# An antibody interface on a DUF4183 domain

The target was a DUF4183 domain-containing protein from Bacillales, possibly a single domain of it, and the binder was an antibody Fv.

Target sequence: MPIIHRYFYIVTADLDLTNGVTLPATLFWNDNADNITEFTLFSPNGYVNLYINAVMQEGGIYTITPAALTIVPYNATLYRGTPIIIESLGFMTN

Starting design: VH: EVQLVESGGGLVQPGGSLRLSCAASGFSVRNLKVHWVRQAPGKGLEWVASIISLADETSYADSVKGRFTISADTSKNTAYLQMNSLRAEDTAVYYCARQFGDKFDYWGQGTLVTVSS VL: DIQMTQSPSSLSASVGDRVTITCRASQSIGNYLAWYQQKPGKAPKLLIYSASSLQSGVPSRFSGSRSGTDFTLTISSLQPEDFATYYCQQLRTLPTTFGQGTKVEIK

A model of the two together, with the target as the first chain:
């Protein structure tokens, strides 16, 4: 049975990615519109998807920990209003 | 090239105050987490404080809560550690380090703080 | 707080020897463990992150492994420049904590 947690953030001011950026979990809210303190991660019995502006990102462009999402250096800007979604999937038996 | 340079260390009497600076280049102090880590002479490493200015988030070790304040000036790309009510056990080399994901990949050279009468 | 117990506290070895340093966490930290090298008068230098990932620019003779809450740093063939003190660090939770260090001396 899959367990799915989704976490949402809307970029509040333009973010220059040139040297990387860390977005703490405390910036995100869940499906109940509650702010969170940590991401729930299910490694190794699960995985994470990252969506930036509704586009799924390859796993090599970010690192996720329970405390934060870190995006690697990239020559781009995330503009204010850009939605960022983290989807954490786990699998439970019984 | 990522670089961190600490300054502001020196000799201070117990109960005194001192302000350390960590000037960063090659990344934004606003966008990545910056930490202070100290090392007493001949001893191991002890985490002191951290800041991520993007989220206005600070954290402190219990040994320094209420006495030390971490801050940043993003226009100068510099983090600070304001140390008040200093004690002899605060004597250490103070390093700043950046966190990238799950690693502290760059460290400054350290600045020595000596608390002695 | 998560305590990191590092062993041995010191060791002596010859150039070419295989050296193993261990670190034990007081509770589960997953793979959120890093290893550092520190030479006298210098800042720590990152060697290994995520328990087993080699940092860019670090020689391949350094490796890390995990078994549960036990973590190992291995130097496969000790070189003269490897004389230093080594620290582990857990990054699972704040306060991030370090082992007490292992001093490696060249015979």

Residues are numbered sequentially along each chain, not by an antibody convention. All structures were modelled, and whether a mutation strengthened, weakened or preserved binding was decided by computation, not experiment.

The starting design laid CDR-H1 and CDR-H2 along the target's Val21–Pro24 strand and the helical turn at Thr26 and Leu27. In CDR-H3, heavy Phe100 rested on target Thr70, Val72 and Pro73. Light Tyr32 and Arg92 met around target Pro66. Each trial was compared with its parent, the best design up to that point.

## The heavy-chain loops and their supports

Trial 1, heavy N31M, was predicted to be neutral, and the parent was kept. Asn31 had hydrogen-bonded to the backbone of target Asp16. Methionine gave up that bond but reached target Leu15, keeping the Val21 contact and the backbone-to-backbone bond with Thr22. Heavy Asp102 also picked up target Thr63. New packing apparently offset the lost polar contact.

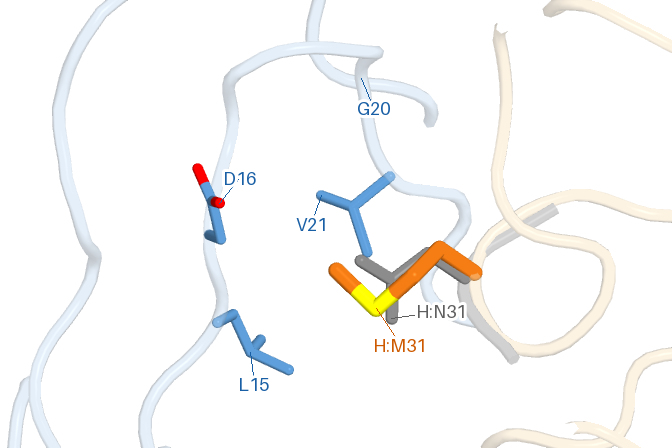
Heavy N31M near target Leu15, Asp16 and Val21, with the old side chain gray, the new one orange and target residues blue. In every panel, a dashed line is a polar contact in that particular model; the text goes by what most predictions agree on, which may be fewer bonds.

Trial 2 combined heavy R30Q, N31Y and E57L, and predicted binding was much weaker. No reliable pose emerged, and the variant was dropped. Arg30 had only grazed the target, but the side chains of Asn31 and Glu57 had hydrogen-bonded to target Asp16 and Thr26, respectively. Losing these bonds or crowding in a tyrosine may have contributed.

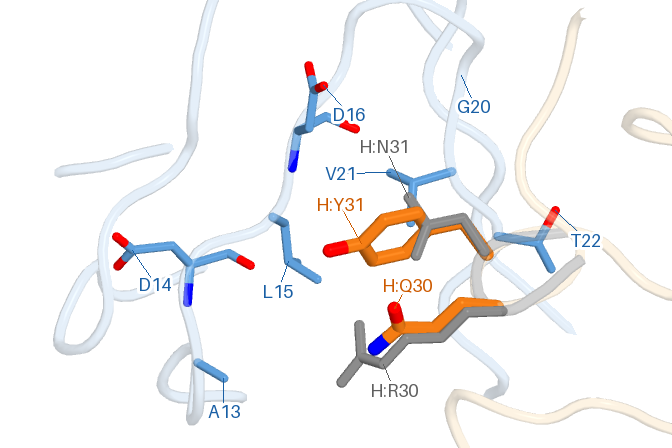
Heavy N31Y and R30Q overlaid on the parent's pose, near target Leu15, Asp16 and Val21.

In trial 3, heavy A55F and E57L with light Y32Q underperformed badly in silico and were discarded. The complex could not be modelled confidently. Heavy Ala55 had fitted against target Pro24 and Leu27, where phenylalanine may be too large. However, leucine could not maintain the bond to target Thr26, and glutamine removed the ring lying on Thr65 and Pro66, so the cause remained open.

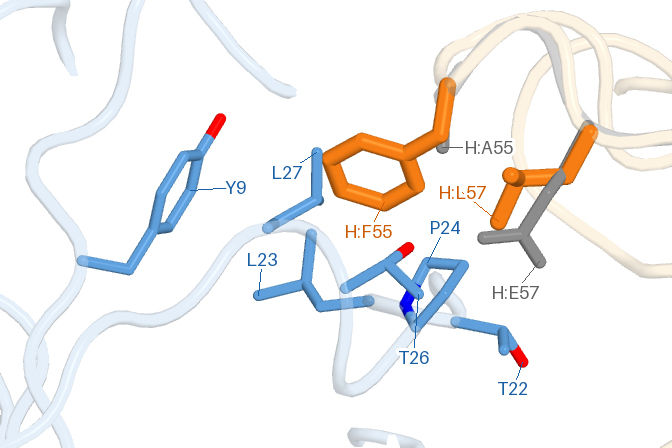
Heavy A55F and E57L overlaid on the parent's pose, near target Pro24, Thr26 and Leu27.

Trial 4, heavy R98P, was predicted to be strongly deleterious and was not retained. Arg98 had made no stable target contact, yet the variant's placement became uncertain. Proline restricts the backbone and lacks an amide hydrogen, so it may have distorted the base of CDR-H3.

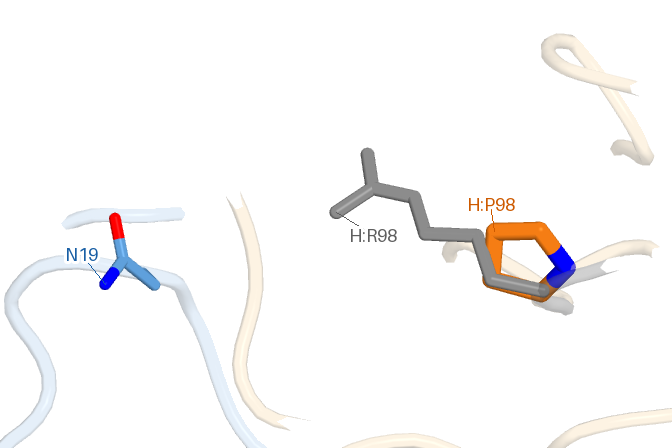
Heavy R98P with target Asn19.

## The hydrophobic patch around target Leu15 and Val21

With heavy L54F in trial 5, predicted binding was about the same. Leu54 had touched target Leu15 and Leu23. The larger ring added Val21, Thr22 and Leu27, and heavy Ile52 also reached target Thr22. Broader contact brought no clear advantage, so leucine stayed.

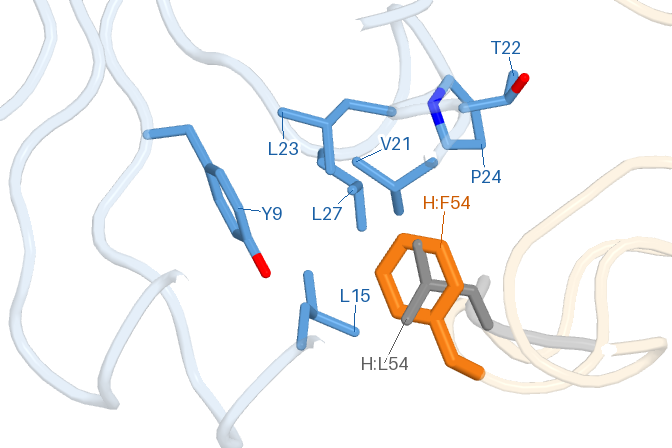
Heavy L54F among target Leu15, Val21, Leu23 and Leu27.

Trial 6, heavy L54Y, was likewise predicted to be neutral and left the parent in place. Tyrosine packed against target Leu15, Leu23 and Leu27 and hydrogen-bonded to Tyr9 and Thr12. Those bonds may only have repaid the cost of taking polar groups out of water. The site seemed to have room for a ring without needing one.

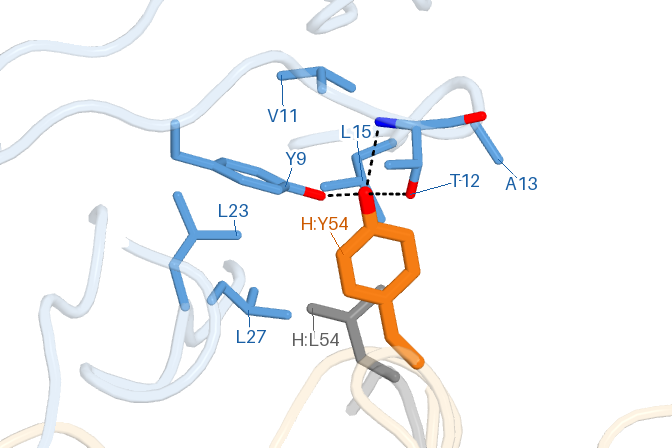
Heavy L54Y with target Tyr9, Thr12, Leu15 and Leu23.

Trial 7 introduced heavy F27S, N31L and L32T, which greatly underperformed in silico and were set aside. No dependable pose was found. Heavy Asn31 and Leu32 had both covered target Val21, while Phe27 had only brushed target Asn19. That phenylalanine usually supports CDR-H1 from within, so loss of either loop shape or packing could have been responsible.

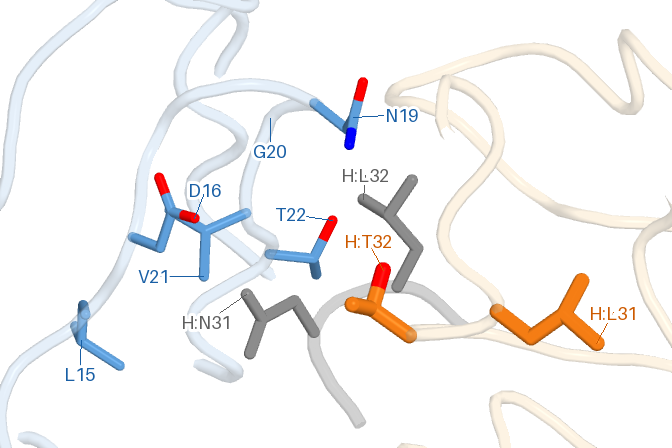
Heavy L32T and N31L overlaid on the parent's pose, near target Asp16, Val21 and Thr22.

## Across the heavy and light chains

In trial 8, heavy Q99L with light G30S and T96S was predicted to be beneficial, and this variant became the parent. None of these positions contacted the target consistently, before or after, and heavy Asn31 lost its bond to target Asp16. The contacts did not explain the gain, which may have come through loop conformation.

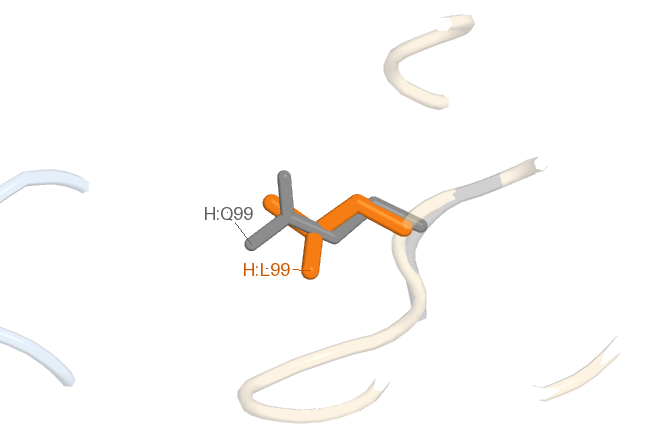
Heavy Q99L, with no target residue close enough to be drawn.

Trial 9 brought together heavy N31M and K33Y with light R92Y. Predicted binding was stronger, and all three were carried forward. Heavy Lys33 had scarcely reached target Ala67, whereas Tyr33 lay against Thr22 and Pro24, a surface suited to a flat ring. Heavy Met31 again added target Leu15. Light Tyr92 kept the contact with target Pro66 but gave up arginine's salt bridge to Glu38.

Nearby, light Tyr32 gained a hydrogen bond to the backbone of target Ile64. Heavy Leu32 and Asp102 picked up target Thr22 and Thr63, respectively, while heavy Leu54 lost target Leu23. Since N31M alone had been neutral, the tyrosines were plausible contributors, though neither was tested separately.

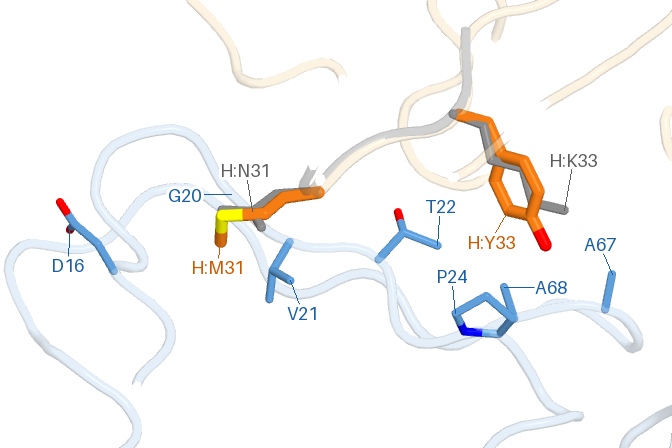
Heavy N31M and K33Y beside target Val21, Thr22, Pro24 and Ala67.

For trial 10, heavy G26Y and G101N with light Y32H, predicted binding was far weaker, and the parent stood. The pose was unresolved. Heavy Gly101 had made a backbone hydrogen bond to target Thr70, and light Tyr32 had engaged target Ile64, Thr65 and Pro66. Histidine's shorter reach or the replacement of either glycine could have disturbed the fit.

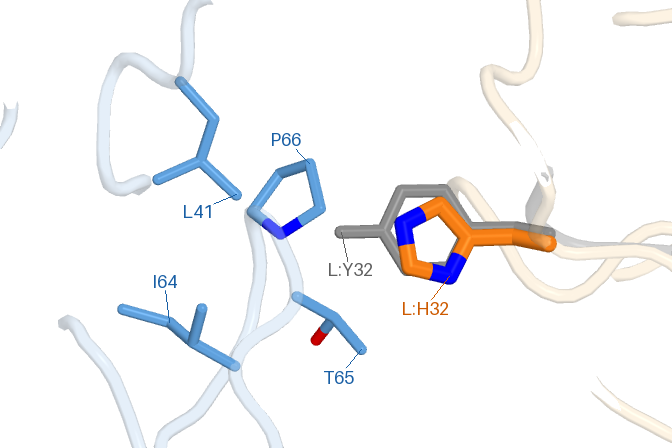
Light Y32H overlaid on the parent's pose, near target Ile64, Thr65 and Pro66.

## CDR-H3 and the rim of the interface

Trial 11, heavy F100R, was predicted to be deleterious, so phenylalanine remained. Its ring had covered target Thr70, Val72 and Pro73, of which arginine retained only Pro73. The bond from heavy Gly101 to target Thr70 also disappeared, as did the packing of heavy Leu32 on target Thr22 and light Tyr32 on target Pro66. A flexible, charged side chain appeared to suit this largely nonpolar patch poorly.

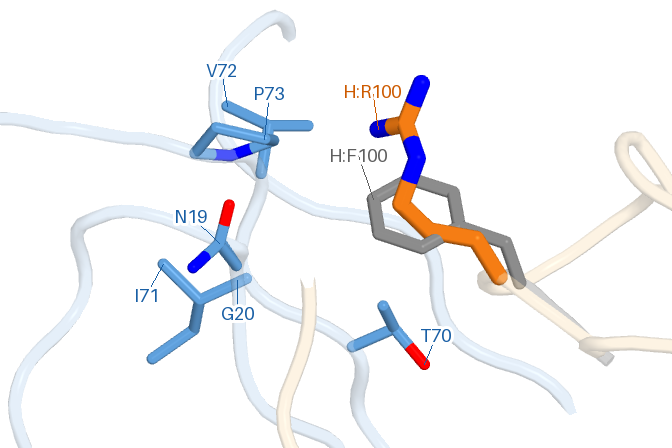
Heavy F100R against target Thr70, Val72 and Pro73.

Trial 12, heavy M31N and E57D with light S30G, performed on a par with the parent in silico and was not adopted. Heavy Asn31 lost target Leu15 but kept Val21 and the Thr22 backbone bond. The shorter heavy Asp57 only skimmed target Pro24 and Thr26, without glutamate's hydrogen bond, and light Gly30 lost a faint contact with target Ser43. Heavy Leu32 and Leu54 gained target Gly20 and Leu23, respectively, perhaps compensating. The bond to target Thr26 thus seemed dispensable here.

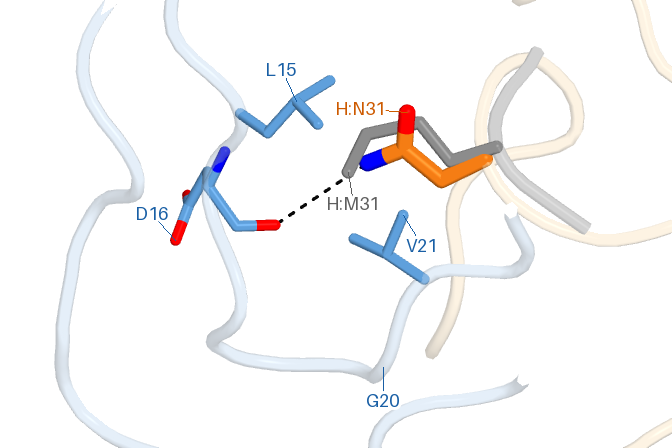
Heavy M31N near target Leu15, Asp16 and Val21.

In trial 13, light P95T outperformed the parent in silico and replaced it. Neither residue made lasting contact with the target, so contacts offered no explanation. Removing proline's constraint may have let CDR-L3 settle differently.

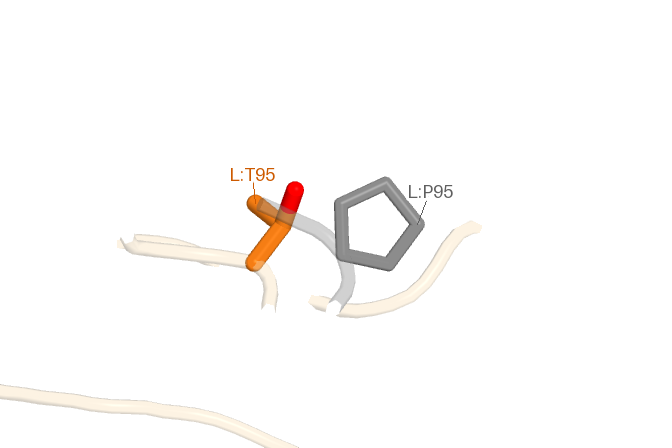
Light P95T, with no target residue within drawing range.

Trial 14, heavy G26T, was predicted to be highly deleterious and was rejected. Gly26 had hardly met target Asn19, yet the variant had no trustworthy pose. Glycine can adopt backbone angles unfavorable to other residues, and CDR-H1 may have depended on that. This would also fit trial 10, which placed tyrosine here.

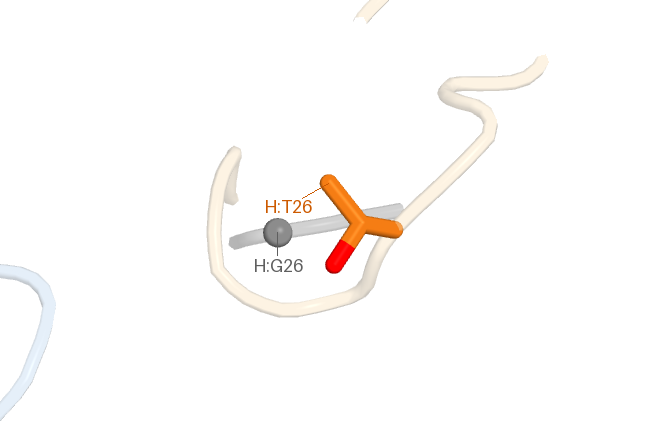
Heavy G26T, with no target residue near enough to show.

Trial 15 combined heavy F27S, I52T and E57R. Predicted binding was much weaker, with no convincing pose, and the parent was kept. Threonine offered less nonpolar surface than Ile52 had laid on target Thr22 and Pro24, while arginine reversed the charge facing target Thr26. F27S recurred from trial 7, but no mutation could be singled out.

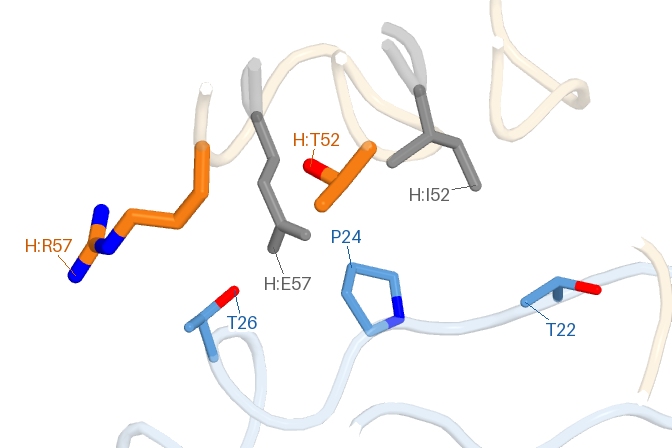
Heavy E57R and I52T near target Thr22, Pro24 and Thr26.

## What the target asks of a binder

The best design came from trial 13, with a confidently modelled interface and far stronger predicted binding than the start. It carried heavy N31M, K33Y and Q99L, and light G30S, R92Y, P95T and T96S.

Final design: VH: EVQLVESGGGLVQPGGSLRLSCAASGFSVRMLYVHWVRQAPGKGLEWVASIISLADETSYADSVKGRFTISADTSKNTAYLQMNSLRAEDTAVYYCARLFGDKFDYWGQGTLVTVSS VL: DIQMTQSPSSLSASVGDRVTITCRASQSISNYLAWYQQKPGKAPKLLIYSASSLQSGVPSRFSGSRSGTDFTLTISSLQPEDFATYYCQQLYTLTSTFGQGTKVEIK

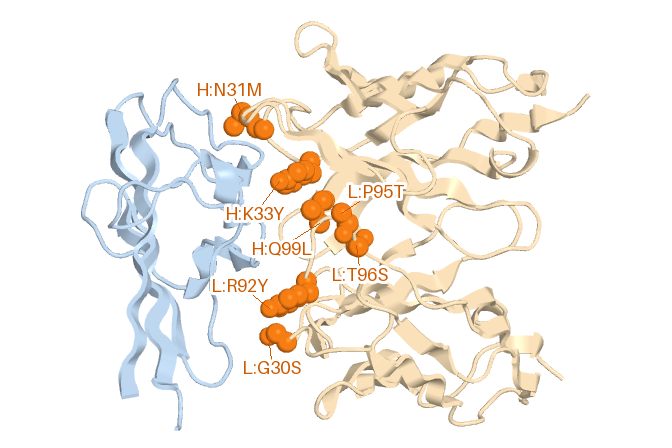
The final complex, with the target pale blue, the binder pale orange and side chains that differ from the start as orange spheres.

The predictions favored nonpolar and aromatic cover for the target's Val21–Pro24 strand, supplied by heavy Leu32, Tyr33 and Ile52, with a backbone bond from heavy position 31 to target Thr22. Small heavy Ala55 fitted beside target Leu27. Heavy Phe100 was preferred to arginine over target Thr70 and Pro73, next to the backbone bond from heavy Gly101. Light Tyr32 and Tyr92 set their rings against target Pro66.

There was latitude at heavy position 31 (asparagine or methionine), 54 (leucine, phenylalanine or tyrosine) and, less certainly, 57 (glutamate or aspartate). The predictions argued against replacing heavy Gly26, putting proline at heavy position 98 or placing arginine at heavy position 100. Serine at heavy position 27 and leucine or arginine at heavy position 57 were suspect, although they were tested only in combinations.